Client: The target is DUF3885 domain-containing protein, from Bacillales. The binder is a 79-residue minibinder.
Target sequence: MNDLSNKLEQFLKKHFDDLVLAPGLFYSWRYGLRFEISNPDLSFQEKANLKQVYERSTDIFKRVFDENDEVLLVTNVYCHKANTFLQSKPLNVYRKYVKNRKSLNKLRHDVLPSIEWDDEKSDEYENEVTHRFIFQCKKSEVRYRQLLLAISYEDFGHQSCILKSSPRNGYDIFFLNISKKIIYHLYDDRGCDVIAADREHIRLLYEVRNEWILDYDRDKIDSTFS
Starting binder sequence: MKVVKIIIEHGDKIIAEVKSDTPLNKKEYKKALKEALKVILKTFRLSKADLLKVILFNEKDEVVRKFMLTKYQVKRRVE

Predicted complex (target, then binder):
């Protein structure tokens, strides 16, 4: 029925000026927030820091996503073009953290060119591809608390890693609120980007969680909402 | 293309500089870049939100190539 790849493409074209869904959304878009998640003065493994990571990442997520909002759960996996491991198995993002496995029959998988960051095509990226997975859902269909926690452990040599069968490949997981035109990206334990089609969509979040705004970016963010 | 200098930037700060007394061909500068990126990975915990800018210079101190690397692209080059 609806092609999720087309749905994602049209959403980004219409509301985000055809923004490339890639890391660094806060710097790539005009209306955004960047939140400090882990406490930089503590080691990640300290109990107080783990508690803060869990609390802040999930609090912001709950403020962005209401129960009835339409969500696209988009995963980019960056790997060598010869890699075939993703052809036979769904990712743990979906297998482990989507509650009803029957709904995964609607999971979309695309193989895209590598993201290129310069104006000219370059052989610096020629052997890389991006595998993109797209799942349409509601907030309640995803074990998002556990998923966000797994993302936070990426750098700390852990457990149920997102890319269990190929831990050396990179990934990004984006939560798109289609209903409210907001994109949530917890990029690691240290930070979370929230961007919106209109600054008014995230003004309340800016106000209520103002003290969590990353100090380095505060002047830019305050200017955006002034 | 011959390369005598590699600059690696994080934000607006230079975090690595590689110079060569002799011009490097493609194989040679990629090896030198790989070694510099290994040092960066040991020195910094790169963020997925950050990009590294790699700038290559020729003997005339002209930029001959400029490209960006994500954290993943850095890790792949050192493996």
């Amino acid at each position: 029925m609806n092609d999720l790849s087309n749905k994602l493409e049209q959403f980004l074209k219409k509301h985000f000026d055809d923004l490339v869904l890639a890391p660094g959304l806060f710097y790539s878009w005009r209306y955004g927030l960047r939140f400090e998640i882990s406490n930089p003065d503590l080691s990640f493994q300290e109990k107080a820091n783990l508690k803060q990571v869990y609390e802040r990442s999930t609090d912001i997520f709950k403020r962005v996503f209401d129960e009835n909002d339409e969500v696209l759960l988009v995963t980019n996996v960056y790997c060598h073009k010869a890699n075939t491991f993703l052809q036979s198995k769904p990712l743990n993002v979906y297998r482990k953290y989507v509650k009803n496995r029957k709904s995964l029959n609607k999971l979309r998988h695309d193989v895209l060119p590598s993201i290129e960051w310069d104006d000219e095509k370059s052989d610096e990226y020629e052997n890389e591809v991006t595998h993109r997975f797209i799942f349409q859902c509601k907030k309640s269909e995803v074990r998002y608390r556990q998923l966000l926690l797994a993302i936070s452990y990426e750098d700390f040599g852990h457990q149920s890693c997102i890319l269990k069968s190929s831990p050396r490949n990179g990934y990004d997981i984006f939560f798109l609120n289609i209903s409210k035109k907001i994109i949530y990206h917890l990029y690691d334990d240290r930070g979370c980007d929230v961007i919106a089609a209109d600054r008014e969509h995230i003004r309340l979040l800016y106000e209520v969680r103002n003290e969590w705004i990353l100090d380095y970016d505060r002047d830019k963010i305050d200017s955006t909402f002034s | 293309m011959k390369v005598v200098k590699i600059i690696i930037e994080h934000g607006d700060k230079i975090i690595a500089e590689v110079k060569s007394d002799t011009p490097l061909n493609k194989k040679e500068y990629k090896k030198a870049l790989k070694e510099a990126l290994k040092v960066i990975l040991k020195t910094f915990r790169l963020s997925k939100a950050d990009l590294l800018k790699v700038i290559l210079f020729n003997e005339k101190d002209e930029v001959v190539r400029k490209f960006m690397l994500t954290k993943y692209q850095v890790k792949r080059r050192v493996e």
Every structure and every verdict on binding here comes from computed models of the interface, not from laboratory measurement.

Client: One variant combines K26→F, R65→E and Q73→R. On the binder, K26 in the first helix forms a salt bridge with target D123. R65, in the last strand, pairs with target D123 and E124, and Q73, in the second helix, rests against Y125 and hydrogen-bonds to E128. Is the variant a stronger binder than the starting design, or a weaker one?

Consultant: A weaker one, by a large predicted margin, so the starting design remains the current lead. F26 finds no steady partner, E65 lies against E120, and R73 trades E128 for S114 and the backbone of I115. The whole binder also shifts. A likely reason is charge: this stretch of the target is acidic, and the variant removes two positive charges and adds a negative one. The three substitutions can't be separated.

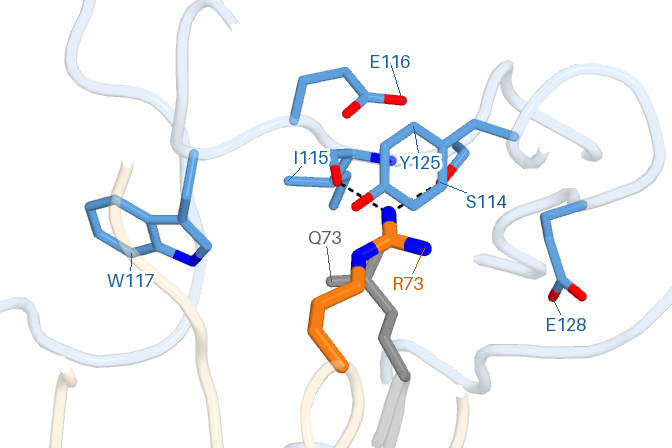
Close-up of Q73→R, with the old side chain in gray, the new one in orange and target residues S114, I115, E116, W117, Y125 and E128 in blue. Here and below, any dashes link polar atoms that lie close in one sampled model; the discussion ignores those that don't recur across predictions.

Client: Next, K30→Q with K71→H. K30, in the first helix, only grazes target E124. K71, in the second helix, forms a salt bridge with D155 but also sits near the like-charged R190. True or false: this pair strengthens binding?

Consultant: False; binding is predicted to get weaker, and the current lead stands. Q30 still just grazes E124, while H71 keeps only a faint contact with D155. Histidine is mostly uncharged at neutral pH, so the lost salt bridge probably contributes.

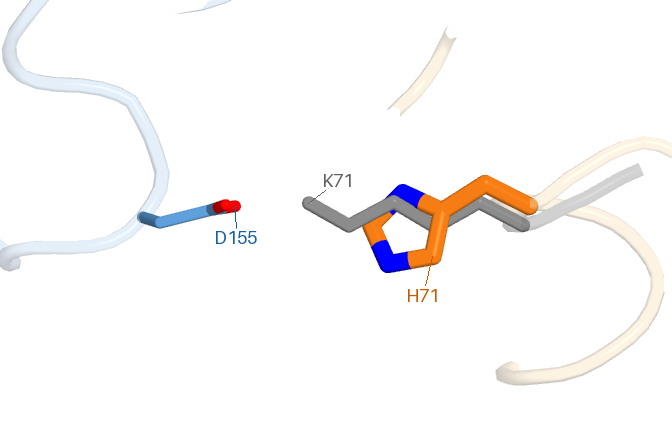
Close-up of K71→H beside target residue D155.

Client: Now K30→Q again, with L46→F and S47→E. The last two are loop positions: L46's backbone hydrogen-bonds to target R190, and S47 lies loosely near Y187, D188 and R190. What does this do to the interaction?

Consultant: It loosens it, on the prediction, and the lead is unchanged. Q30 now hydrogen-bonds to E124 and E47 rests against R190, but F46 loses its backbone bond to R190. Farther off, M68's backbone bond to Y125 and F67's contact with E124 also go. Those losses may outweigh the gains, though no single substitution can be blamed.

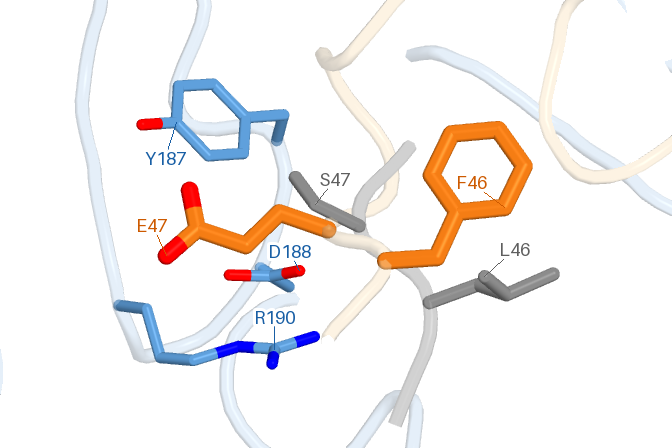
Close-up of S47→E and L46→F, with target residues Y187, D188 and R190.

Client: I need a binder at least as good as the current lead. Does L51→Y, Q73→S, E79→Q clear that bar? L51, in a loop, sits on target W117; Q73 contacts Y125 and E128; and E79, at the chain's end, lies against R168.

Consultant: No, it falls far short in the prediction, and the lead stays. The model doesn't settle on a dependable placement for this binder, so new contacts can't be read from it. Serine is shorter than glutamine and may not reach the same partners, but that is only a guess.

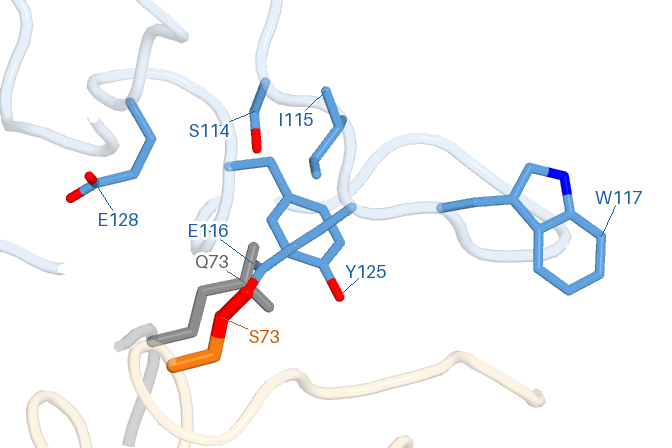
Close-up of Q73→S, with target residues S114, I115, E116, W117, Y125 and E128.

Client: The next variant is K30→R, F67→Y and M68→D. F67 and M68 are neighbors in the last strand: F67 sits against target E124, while M68 covers W117 and bonds to Y125 through its backbone. Stronger than the lead, or weaker?

Consultant: Weaker, and the predicted drop is large; the lead is kept. R30 gains a salt bridge with E120, but Y67 and D68 both end up without steady contacts. The binder shifts, and K26 and R65 lose their acidic partners. Aspartate is a poor substitute for a greasy side chain over tryptophan, which may be part of the cause.

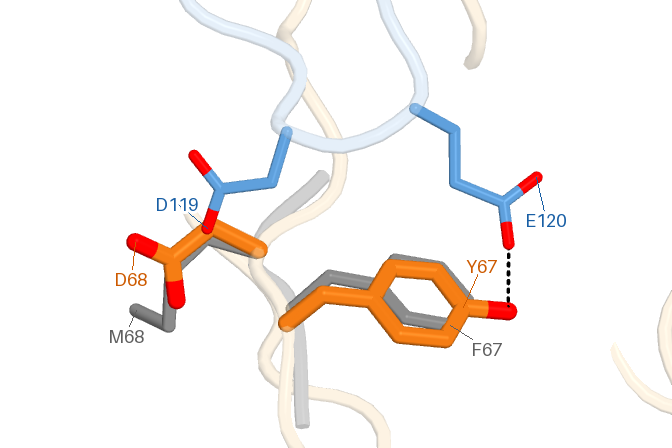
Close-up of M68→D and F67→Y, the old binder laid onto the new pose, with target residues D119 and E120.

Client: True or false: S47→R, K66→R and R76→K together strengthen binding? S47 has only loose contacts in its loop. K66, in the last strand, just reaches target D118, and R76, in the second helix, lies on H80 and forms a salt bridge with E128.

Consultant: True; binding is predicted to improve, and this variant becomes the current lead, carrying all three substitutions forward. R47 now reaches Y187, R190 and L214, and its side chain hydrogen-bonds to R190's backbone. R66 is much as before, and K76 has a looser hold on E128. H10, in the first strand, picks up Y27 and Y216. Arginine's length may explain the new reach at 47, despite the like charge of R190, but the three substitutions came together.

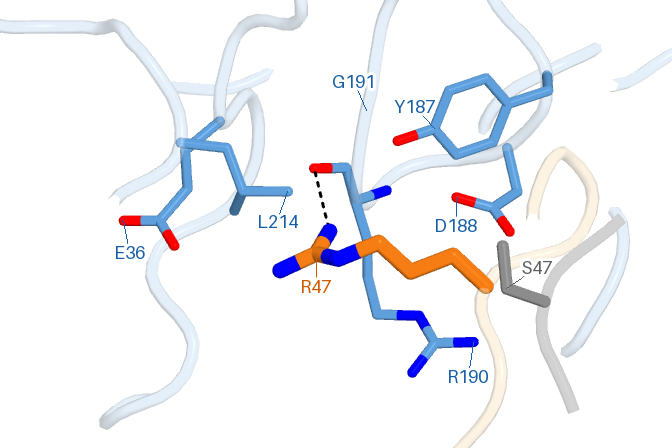
Close-up of S47→R, with target residues E36, Y187, D188, R190, G191 and L214.

Client: On that new lead, H10→L and K48→I. H10 touches target Y27 and Y216, with hydrogen bonds to both. K48, in the loop, lies on Y187 and D188, its side chain bonding to Y171's backbone and its own backbone to D188. What happens to the interaction?

Consultant: It is predicted to loosen badly, so the lead holds. L10 keeps its backbone bond to Y216. I48 still touches Y187, now with E154, and keeps its backbone bond to D188, but the side-chain bond to Y171 is gone. Isoleucine has neither charge nor hydrogen-bonding ability, a plausible cost beside acidic residues.

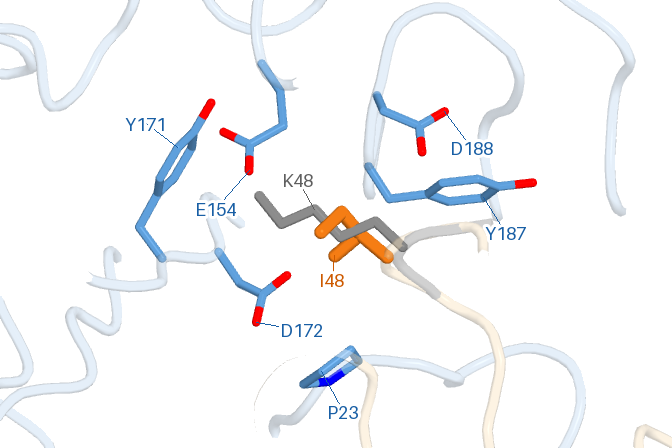
Close-up of K48→I, with target residues P23, E154, Y171, D172, Y187 and D188.

Client: Does K48→V, L51→F, R66→Q at least match the current lead? L51 now covers target G24 and W117, and R66 still just reaches D118.

Consultant: No, it is predicted to fall short, and the lead remains. V48 keeps Y187 and the backbone bond to D188 but not the bond to Y171. F51 adds Y27 to its contacts, Q66 changes little, and H10 loses its hold on Y27 and Y216. As with isoleucine, valine can't replace lysine's charge or hydrogen bond, though the other substitutions may matter too.

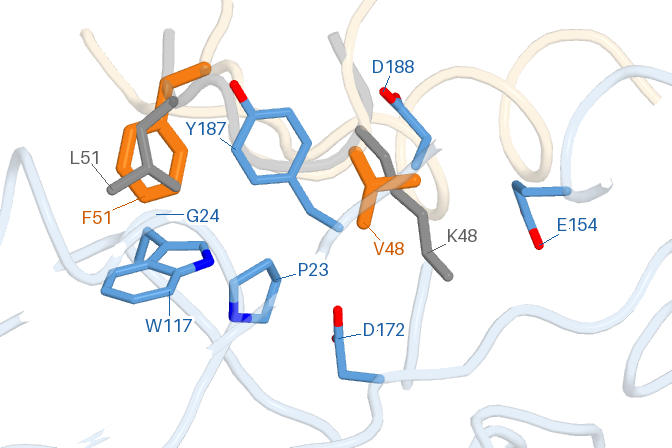
Close-up of K48→V and L51→F, with target residues P23, G24, W117, E154, D172, Y187 and D188.

Client: R47→Y with T70→V. R47 has the Y187, R190 and L214 contacts you described, and T70, in the loop before the second helix, sits against target P23 and W117. Stronger or weaker?

Consultant: Much weaker, according to the prediction, and the lead is unchanged. V70 keeps both its neighbors, but Y47 has no steady partner, and the nearby backbone bonds from R45 to R190 and from K48 to D188 disappear. Tyrosine lacks arginine's charge and flexible reach, which may be why this loop loses its grip.

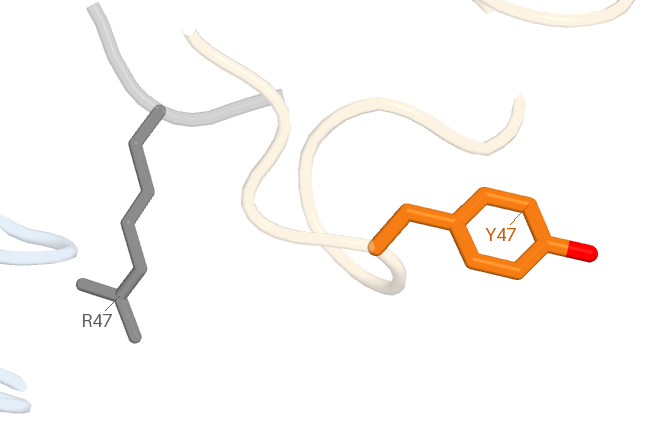
Close-up of R47→Y, the old binder laid onto the new pose, with no target residue close enough to be drawn.

Client: True or false: R47→E, M68→L and L69→F improve binding? M68 covers target W117, and L69, beside it in the strand, only brushes Y125.

Consultant: False; binding is predicted to be far weaker, and the lead stays. Yet E47 forms a salt bridge with R190 and still touches Y187, L68 stays on W117, and F69 sits more firmly on Y125. Against that, E47 no longer reaches L214 or R190's backbone, and H10 loses Y27 and Y216. These contacts don't fully explain so large a drop.

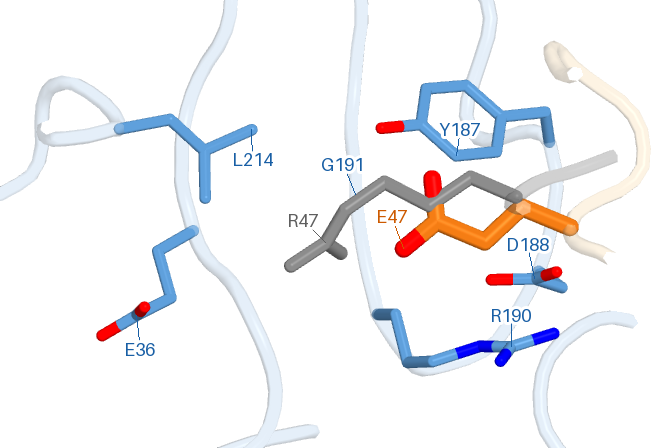
Close-up of R47→E, with target residues E36, Y187, D188, R190, G191 and L214.

Client: H10→L again, this time with A49→G. A49, in the loop, makes backbone hydrogen bonds to target G24 and R34, and its side chain touches Y187. How does the interaction respond?

Consultant: It tightens, on the prediction, and this variant is the new current lead, with L10 and G49 carried forward. L10 still lies on Y27 and Y216 and keeps its backbone bond to Y216. G49 keeps both backbone bonds but gives up Y187, and K13, in the second strand, gains a side-chain bond to Y216's backbone. Leucine's greasy side chain plausibly suits the two tyrosines; the contacts don't show what glycine adds.

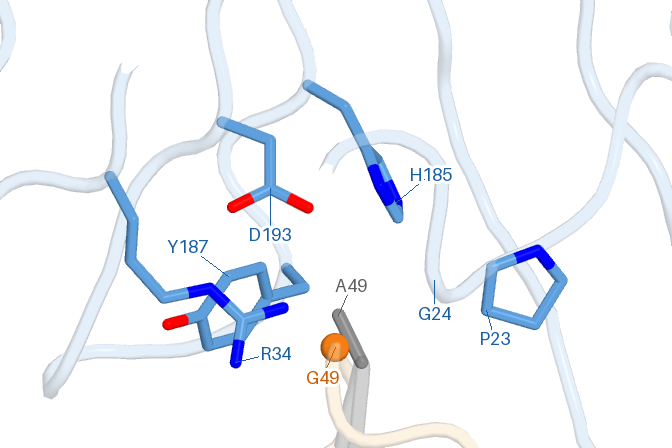
Close-up of A49→G, with target residues P23, G24, R34, H185, Y187 and D193.

Client: Would L51→W, Y72→W, Q73→Y match that lead? L51 covers target G24, Y27 and W117. Y72, in the second helix, lies on Y78, N169 and G170 and hydrogen-bonds to E128 and Y78's backbone. Q73 touches Y125 and bonds to I115's backbone.

Consultant: No, it falls a long way short in the prediction, so the lead is kept. W51 gains P23 but drops Y27. W72 adds R168 yet loses both hydrogen bonds, and Y73 keeps Y125 without the bond to I115. Extra aromatic bulk probably doesn't repay the lost polar contacts, though the three can't be ranked.

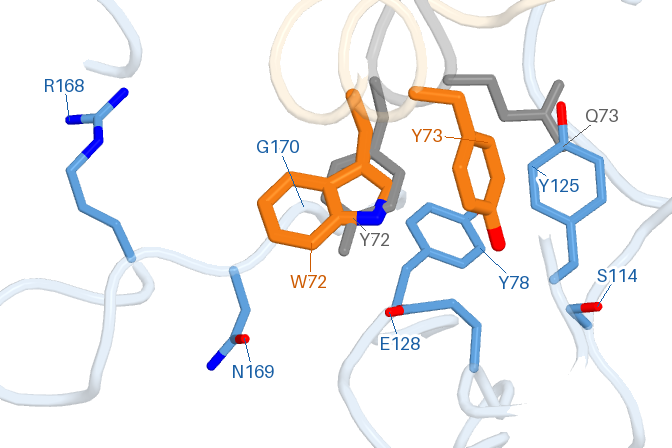
Close-up of Y72→W and Q73→Y, with target residues Y78, S114, Y125, E128, R168, N169 and G170.

Client: M1→S and E28→Q. M1 starts the chain and E28 is in the first helix; neither has a steady target contact. Stronger or weaker?

Consultant: Neither; the two are predicted to bind about equally, and the lead is retained. S1 and Q28 make no steady contact either, which probably explains the flat result.

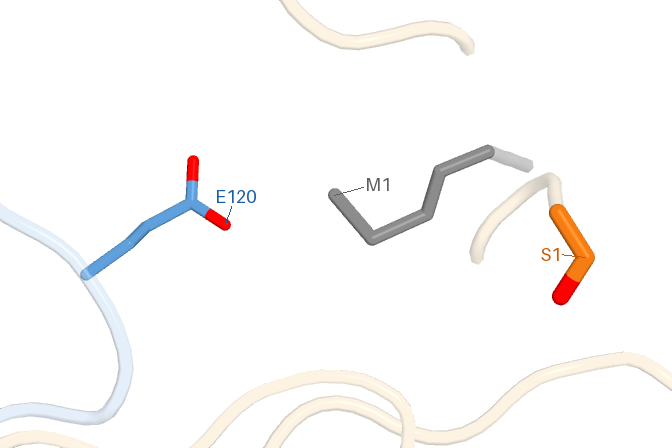
Close-up of M1→S, with target residue E120.

Client: True or false: R45→D with M68→K strengthens binding? R45, in the loop, bonds to target R190 through its backbone while its side chain sits near that same positive charge. M68 covers W117.

Consultant: False; binding is predicted to be essentially unchanged, and the lead stays. D45 turns the like-charge pairing into a salt bridge with R190, and K68 still lies on W117. The contacts don't show why the better charge match brings no gain.

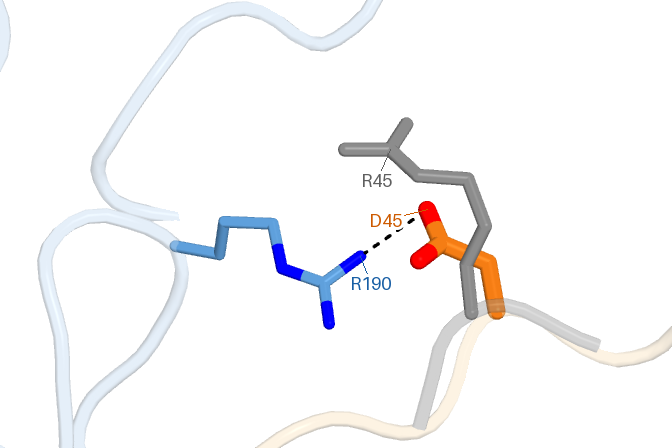
Close-up of R45→D beside target residue R190.

Client: D12→E and A16→G: one in a loop, one in the second strand, neither touching the target. Any effect on the interaction?

Consultant: Nothing notable is predicted; the interaction holds, and so does the lead. E12 and G16 stay clear of the target too, so there is little for them to alter.

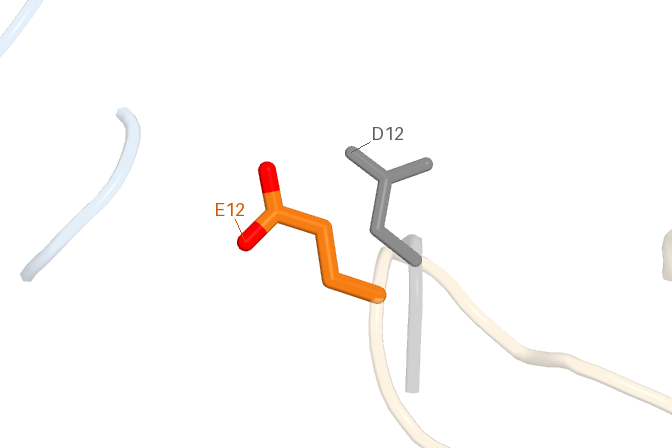
Close-up of D12→E, with no target residue close enough to be drawn.

Client: R45→D returns, with Y72→D and R77→M. Y72 has the contacts just discussed, and R77, farther along the second helix, lies on target E124 and hydrogen-bonds to Y125. Does this clear the bar?

Consultant: No, it is predicted to be weaker, and the lead is unchanged. D45 again pairs with R190, but D72 only grazes G170, M77 only grazes E124, and K30 loses its salt bridges with D123 and E124. Since R45→D also appears in a variant that held level, suspicion falls on the other two: aspartate lacks tyrosine's ring, and methionine lacks arginine's charge.

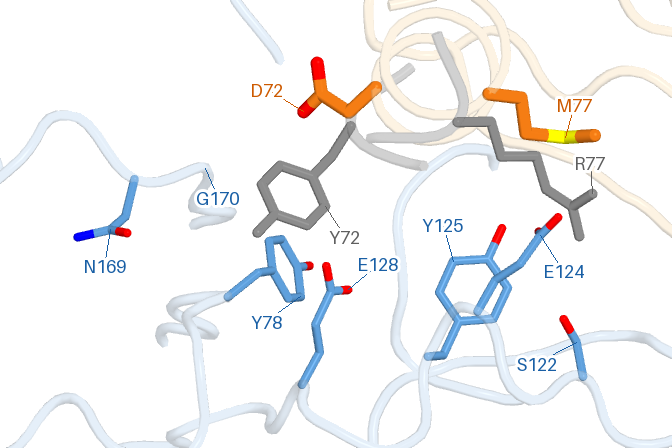
Close-up of Y72→D and R77→M, with target residues Y78, S122, E124, Y125, E128, N169 and G170.

Client: Which design is best overall?

Consultant: The current lead, which differs from the start by H10→L, S47→R, A49→G, K66→R and R76→K. It is predicted to bind far better than the starting design.
Final binder sequence: MKVVKIIIELGDKIIAEVKSDTPLNKKEYKKALKEALKVILKTFRLRKGDLLKVILFNEKDEVVRRFMLTKYQVKKRVE

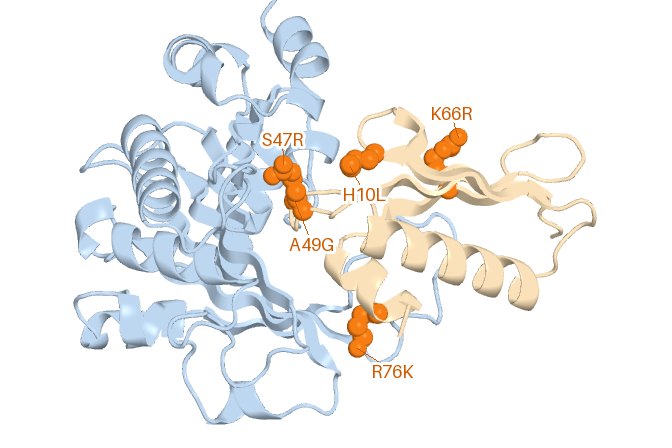
The whole final complex, with the target in pale blue, the binder in pale orange and the side chains that differ from the start as orange spheres.

Client: So what does this target want from a binder?

Consultant: The predictions favor a positively charged, hydrogen-bonding loop and a polar second helix, with greasy contacts between them. In the loop, keep lysine at 48, near E154, Y187 and D188; both greasy replacements come in weaker variants. Position 47 favors arginine, since tyrosine and glutamate fare worse there. Glycine is accepted at 49, where the backbone does the bonding.

For greasy contacts, leucine at 10 suits Y27 and Y216, and leucine at 51 suits G24, Y27 and W117. Tyrosine, phenylalanine and tryptophan at 51 all appear in weaker variants. In the second helix, keep Y72 for Y78, N169, G170 and E128, and Q73 for Y125 and I115's backbone. Basic residues at 30, 65, 76 and 77 face the target's acidic stretch from D118 to E128, so avoid putting acid at 65.

Most of these substitutions were tested in combination, so each lesson is a lean, not a proof. Position 45 seems tolerant of arginine or aspartate, and positions 1, 12, 16 and 28, away from the target, look free to vary.